# Reading a nanobody interface: mutations against a DUF4314 protein

Target, a bacterial DUF4314 domain-containing protein: MSRGQVEYLKRQYPPGTRVQLDSMGDDPRPIPAGTKGTVIAVDDIGQLHVNFDNGRSLGICPEVDSFHKISEQTESQELKMSM

Starting nanobody (VHH): QVQLVESGGGLVQAGGSLRLSCAASGFTSNDRPMAWFRRAPGKEREFVAAIIGSGSFPYYTDSVKGRFTISRDHAKNTVSLQMNSLRPEDTAVYYCARSRKRAWDNYEESYDYWGQGTRVTVSA

This is the structural model for those sequences.
């Protein structure tokens, strides 16, 4: 991953960004699809360091993992409807 | 041939400090994250702190934030854990571990090499 791609990821995923995992690459115990998390930081090799709500904290990478940003407003609406 | 060796454990009073060290040998690269885990009596092993290969991105479990500092010395091929303001609940065997991936992870299954542990006892 180039320095420019890393800097792009840092701008796209500032600390506090909420994400939802769509799928994981190779992992001995993959996080279930749909698990939400909070970005801690993007490191210098382009890994997003995420605290997932299920308690797993790890680095994920757009090249091998699939995820998308979510808004806090969307999360609040989902919680309200899941009563 | 590959080996992780922890040192620096001991007995300390609450409020005190200890510095743990982990010496790595036999590895062909130092580009993998290193982590500290701990196991208290009667409990499962839990994540404490990790640092990526470059030494620039530390991560801590909530209960140790602000008290523990993980650091890495590439020249000595060591990882250290400075533990300040120690509490009785920090009593555990502390293990050094090396990640199979380039990013850190708080799941122990992502670590393929482990030291034998060093015992830390914090008395009230």

The site spans target strands and nearby loops. The binder's CDR2 lies against target Ile40 to Asp43, while CDR3 runs along Gly55 to Gly59 and reaches Asp27, Pro28 and Arg29. Numbering is sequential along each chain, not an antibody scheme.

All structures and outcomes here are computed predictions, not measurements. Each trial mutates the best design so far, called the parent, which changes only when a variant outperforms it.

## Trial 1: A103N

Problem: Binder Ala103 in CDR3 rests against target Gly59. How does a larger, polar asparagine fare?

Solution: The mutation is predicted to be neutral and is not kept. Asn103 cannot be placed reliably, so contacts offer no explanation.

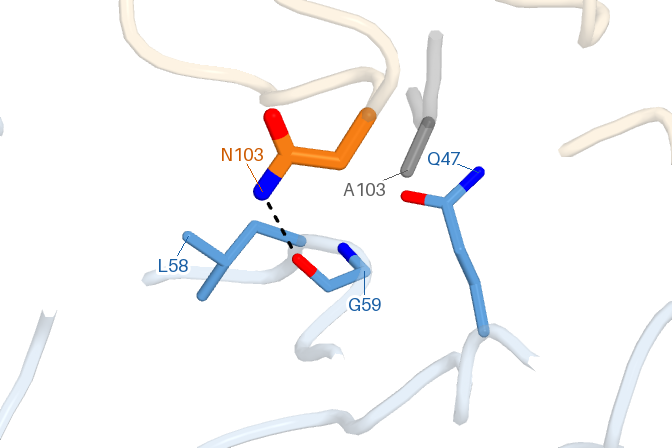
A103N near target Gln47, Leu58 and Gly59, with the old side chain gray, the new one orange and target residues blue. Only one of the repeated predictions is pictured each time, with dashes for its possible hydrogen bonds; the description keeps to bonds found in a majority of the models.

## Trial 2: P58A/A103G

Problem: Binder Pro58 in CDR2 has no consistent target contact, and Ala103 meets target Gly59. What happens when both shrink?

Solution: The pair outperforms in silico and becomes the parent. Ala58 makes no stable contact either, and Gly103 grazes target Gln47 and Gly59. Binder Phe57 trades target Asp43 for Ile40, and binder Trp104 loses its packing against target His49. Removing proline may let CDR2 settle differently, but this trial cannot separate the mutations.

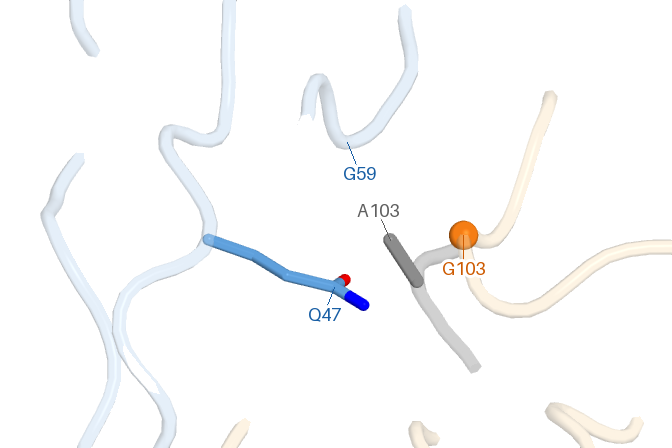
A103G beside target Gln47 and Gly59.

## Trial 3: Y107F

Problem: Binder Tyr107 in CDR3 lies against target Arg29 and Arg56. Does removing its hydroxyl matter?

Solution: The predicted effect is neutral, so tyrosine stays. Phe107 contacts both arginines too, suggesting that the hydroxyl adds little.

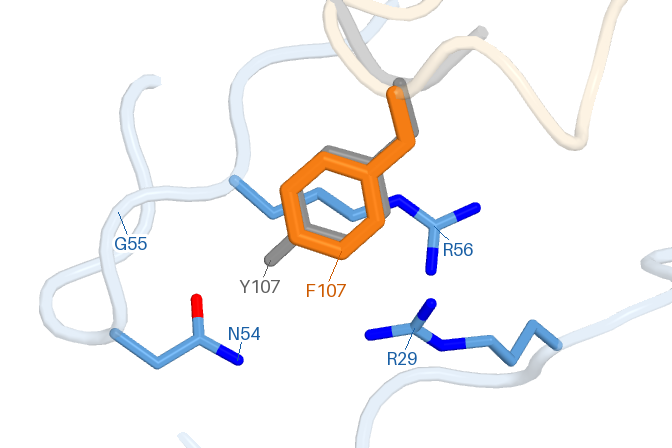
Y107F with target Arg29, Asn54, Gly55 and Arg56.

## Trial 4: Y107G

Problem: What if binder Tyr107, against the same two target arginines, loses its whole side chain?

Solution: This variant underperforms greatly in silico and has no dependable pose. Glycine probably gives up the arginine contacts and loosens the loop.

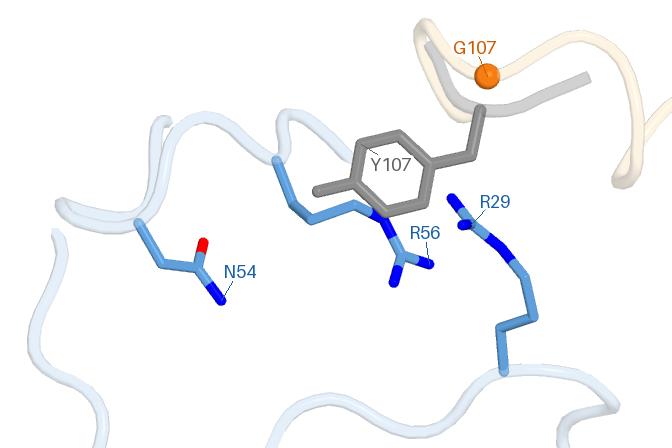
Y107G near target Arg29, Asn54 and Arg56.

## Trial 5: Y107D

Problem: How does a short, acidic aspartate compare with the binder's Tyr107 ring beside target Arg29 and Arg56?

Solution: Y107D is predicted to be beneficial and joins the parent. Asp107 forms salt bridges with both arginines and still leans on Arg56. This positive patch appears to favor an opposite charge over aromatic packing.

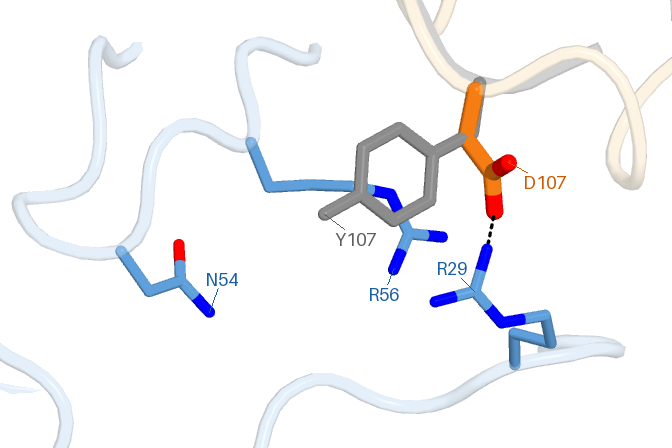
Y107D with target Arg29, Asn54 and Arg56.

## Trial 6: D105Y

Problem: Binder Asp105 in CDR3 forms a salt bridge with target Arg56 and touches Leu58, but sits near the like-charged target Asp27. What does tyrosine do here?

Solution: The prediction is strongly deleterious, and no reliable pose emerges. Losing the salt bridge and adding bulk likely outweigh any relief from repulsion.

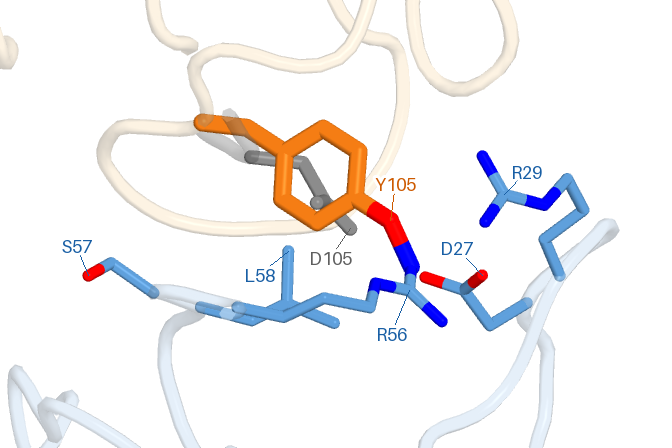
D105Y among target Asp27, Arg29, Arg56, Ser57 and Leu58.

## Trial 7: Y59F/G103K

Problem: Binder Tyr59 in CDR2 contacts target Ile40, Asn51 and Ser57, hydrogen bonding to Asn51. Binder Gly103 skims target Gln47 and Gly59. What follows from removing the hydroxyl and adding a lysine?

Solution: The pair underperforms by a wide margin in silico. Its placement is uncertain. The missing hydrogen bond, crowding by lysine, or both could be responsible.

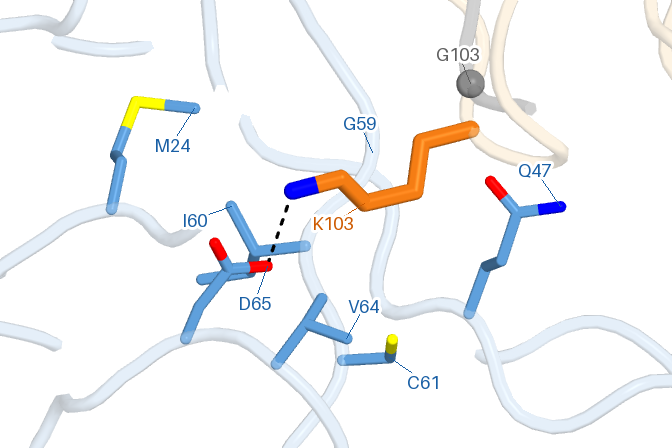
G103K with nearby target residues, including Gln47, Gly59, Ile60 and Asp65.

## Trial 8: E109K

Problem: Binder Glu109 in CDR3 rests against target Arg29. What does reversing its charge do?

Solution: E109K is predicted to be deleterious. Lys109 keeps the contact, but its positive charge is probably unwelcome beside an arginine.

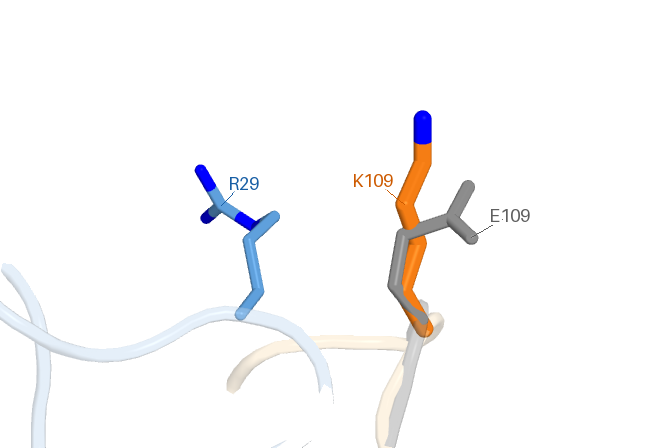
E109K beside target Arg29.

## Trial 9: N106Y

Problem: Binder Asn106 in CDR3 hydrogen bonds to the backbone of target Gly55 and Ser57, lies against Arg56, and pairs its own backbone with Ser57. How does tyrosine compare?

Solution: It underperforms severely in silico, with no trustworthy pose. A bulky ring probably cannot reproduce the compact amide's bonds to the target strand.

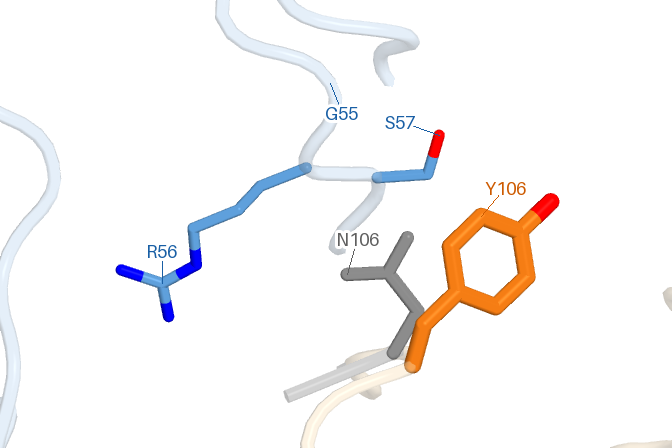
N106Y with target Gly55, Arg56 and Ser57.

## Trial 10: R102Y/N106Y

Problem: Binder Arg102 in CDR3 brushes target Ile45, Gln47 and Glu63, while Asn106 bonds to the target strand. What if both become tyrosine?

Solution: The combination is predicted to be strongly deleterious and cannot be positioned reliably. N106Y alone causes a large drop, so R102Y offers no evident rescue, and its own effect is unknown.

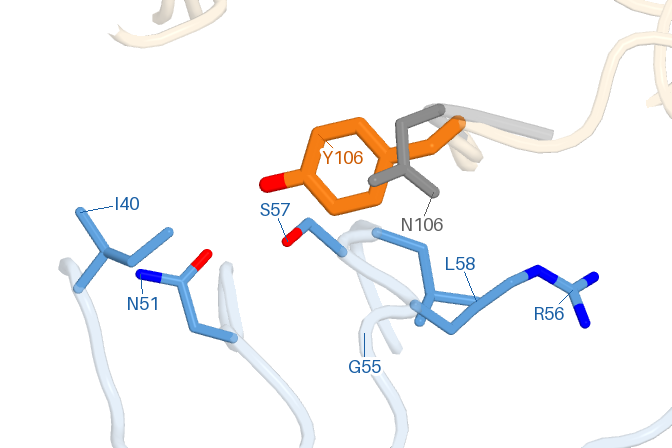
N106Y, with the variant laid onto the parent's pose, near target Asn51 and Gly55 to Leu58.

## Trial 11: W104F

Problem: Binder Trp104 in CDR3 hydrogen bonds to target His49, contacts Ser57 and Leu58, and pairs backbones with Gly59. How does a smaller aromatic ring fare?

Solution: W104F underperforms heavily in silico. Phe104 keeps the packing and backbone bond and touches His49, but lacks the indole NH to bond with it. Binder Asn106 also loses its bond to target Gly55 and its contact with Arg56. Tryptophan may therefore both anchor the loop and position its neighbors.

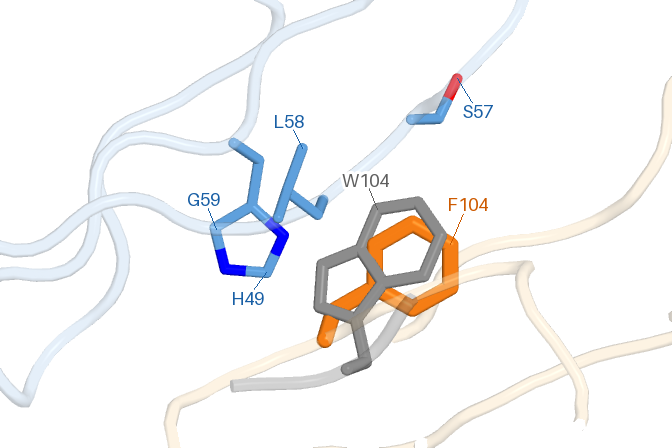
W104F among target His49, Ser57, Leu58 and Gly59.

## Trial 12: I52L

Problem: Binder Ile52 in CDR2 sits against target Asp43. Does switching to its isomer matter?

Solution: Leucine is predicted to be deleterious. It contacts target His49 instead of Asp43. Since size is unchanged, branching likely determines the fit.

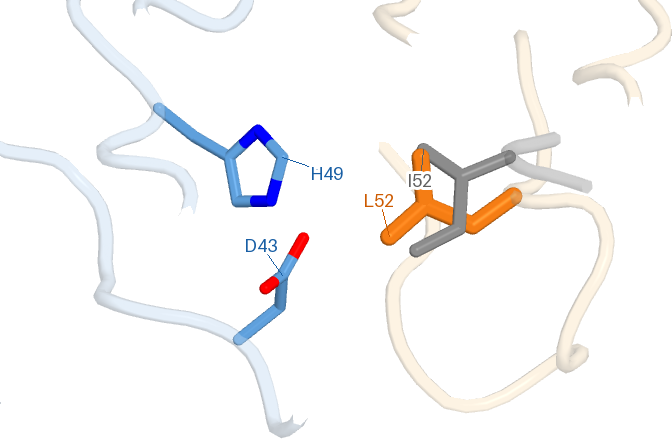
I52L near target Asp43 and His49.

## Trial 13: K101D/N106H

Problem: Binder Lys101 in CDR3 forms a salt bridge with target Asp27 but lies near the positive target Arg56. Asn106 bonds to target Gly55 and Ser57. What do a charge reversal and a histidine do together?

Solution: The predicted effect is strongly deleterious, and the pose is unresolved. Asp101 may repel Asp27, and histidine may disrupt the strand bonds, but neither mutation is tested alone.

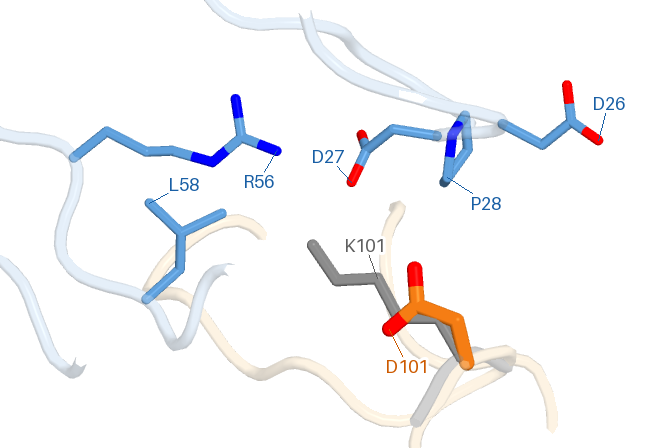
K101D, with the variant laid onto the parent's pose, near target Asp26, Asp27, Pro28, Arg56 and Leu58.

## Trial 14: F57T

Problem: Binder Phe57 in CDR2 covers target Ile40, Ala41 and His49. How does a small, polar threonine fare?

Solution: In silico, it underperforms by far and yields no convincing pose. Threonine is probably too small to cover this largely nonpolar patch.

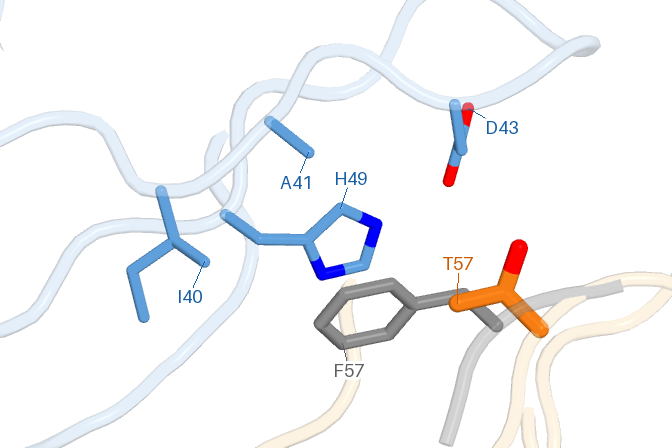
F57T with target Ile40, Ala41, Asp43 and His49.

## Trial 15: I52P

Problem: What happens when proline replaces binder Ile52, which contacts target Asp43?

Solution: I52P is predicted to be strongly deleterious. Pro52 only grazes target His49. Binder Trp104 gains packing on His49, but binder Phe57 loses target Ile40. As with leucine, the Asp43 contact disappears, and proline may also distort CDR2.

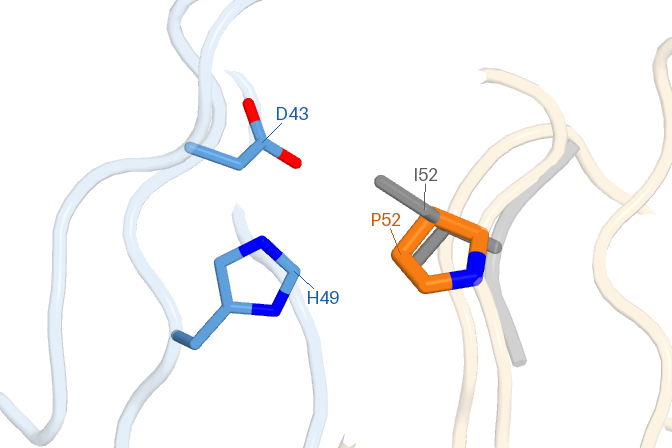
I52P beside target Asp43 and His49.

## Trial 16: G103A

Problem: Binder Gly103 makes only glancing contact with target Gln47 and Gly59. What does restoring alanine do?

Solution: The variant outperforms in silico and becomes the parent. Ala103 settles against Gly59, its methyl plausibly filling a small gap. This suggests that P58A drove the gain in trial 2, although the background has since changed.

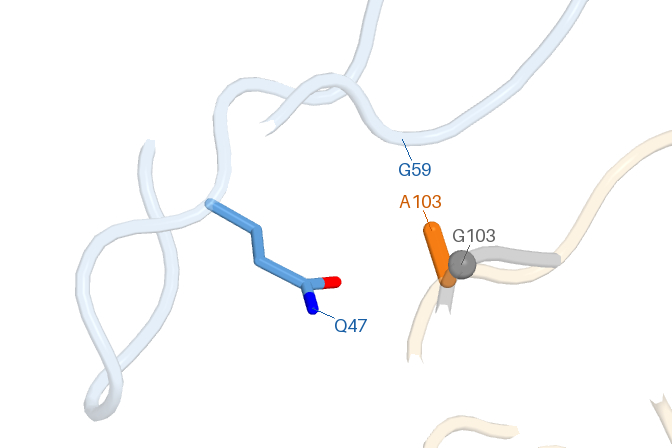
G103A near target Gln47 and Gly59.

## Trial 17: F57S/R102M

Problem: Binder Phe57 covers target Ile40, Ala41 and His49, and binder Arg102 makes a backbone hydrogen bond to target Gln47. How do serine and methionine compare?

Solution: Together they underperform greatly in silico. Ser57 just brushes target Asp43, and Met102 hardly reaches Gln47. Binder Tyr59 shifts to target His49, losing its hydrogen bonds to Asn51 and Ser57. Loss of the ring is a likely cause, given F57T, though R102M may contribute.

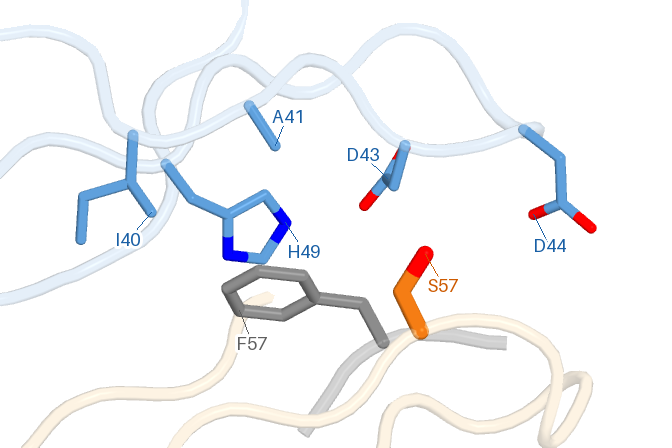
F57S among target Ile40, Ala41, Asp43, Asp44 and His49.

## The best design

The highest-ranked sequence: QVQLVESGGGLVQAGGSLRLSCAASGFTSNDRPMAWFRRAPGKEREFVAAIIGSGSFAYYTDSVKGRFTISRDHAKNTVSLQMNSLRPEDTAVYYCARSRKRAWDNDEESYDYWGQGTRVTVSA

It comes from trial 16 and differs from the start by P58A/Y107D. It far outperforms the start in silico, and its interface is predicted with moderate confidence.

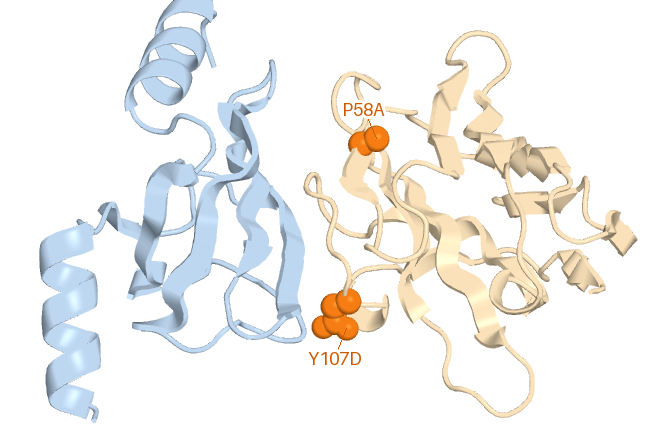
The final complex, with the target pale blue, the binder pale orange and side chains that differ from the start as orange spheres.

## What this target wants

The predictions favor a CDR3 that hydrogen bonds along the target's Gly55 to Gly59 strand. Binder Trp104 supplies an indole for target His49, Asn106 a compact amide for the target backbone, and Ala103 a methyl against target Gly59.

They also favor complementary charges: binder Asp105 with target Arg56, and binder Asp107 with target Arg29 and Arg56. Binder Lys101 pairs with target Asp27, though its contribution is never isolated.

In CDR2, the preferred design has branched Ile52 against target Asp43, aromatic Phe57 over target Ile40, Ala41 and His49, and Tyr59 bonding to target Asn51 and Ser57. Alanine probably suits binder position 58 better than proline.

In the binder, the predictions argue against small polar residues at 57, leucine or proline at 52, phenylalanine at 104, tyrosine at 105 or 106, glycine at 107 and lysine at 109.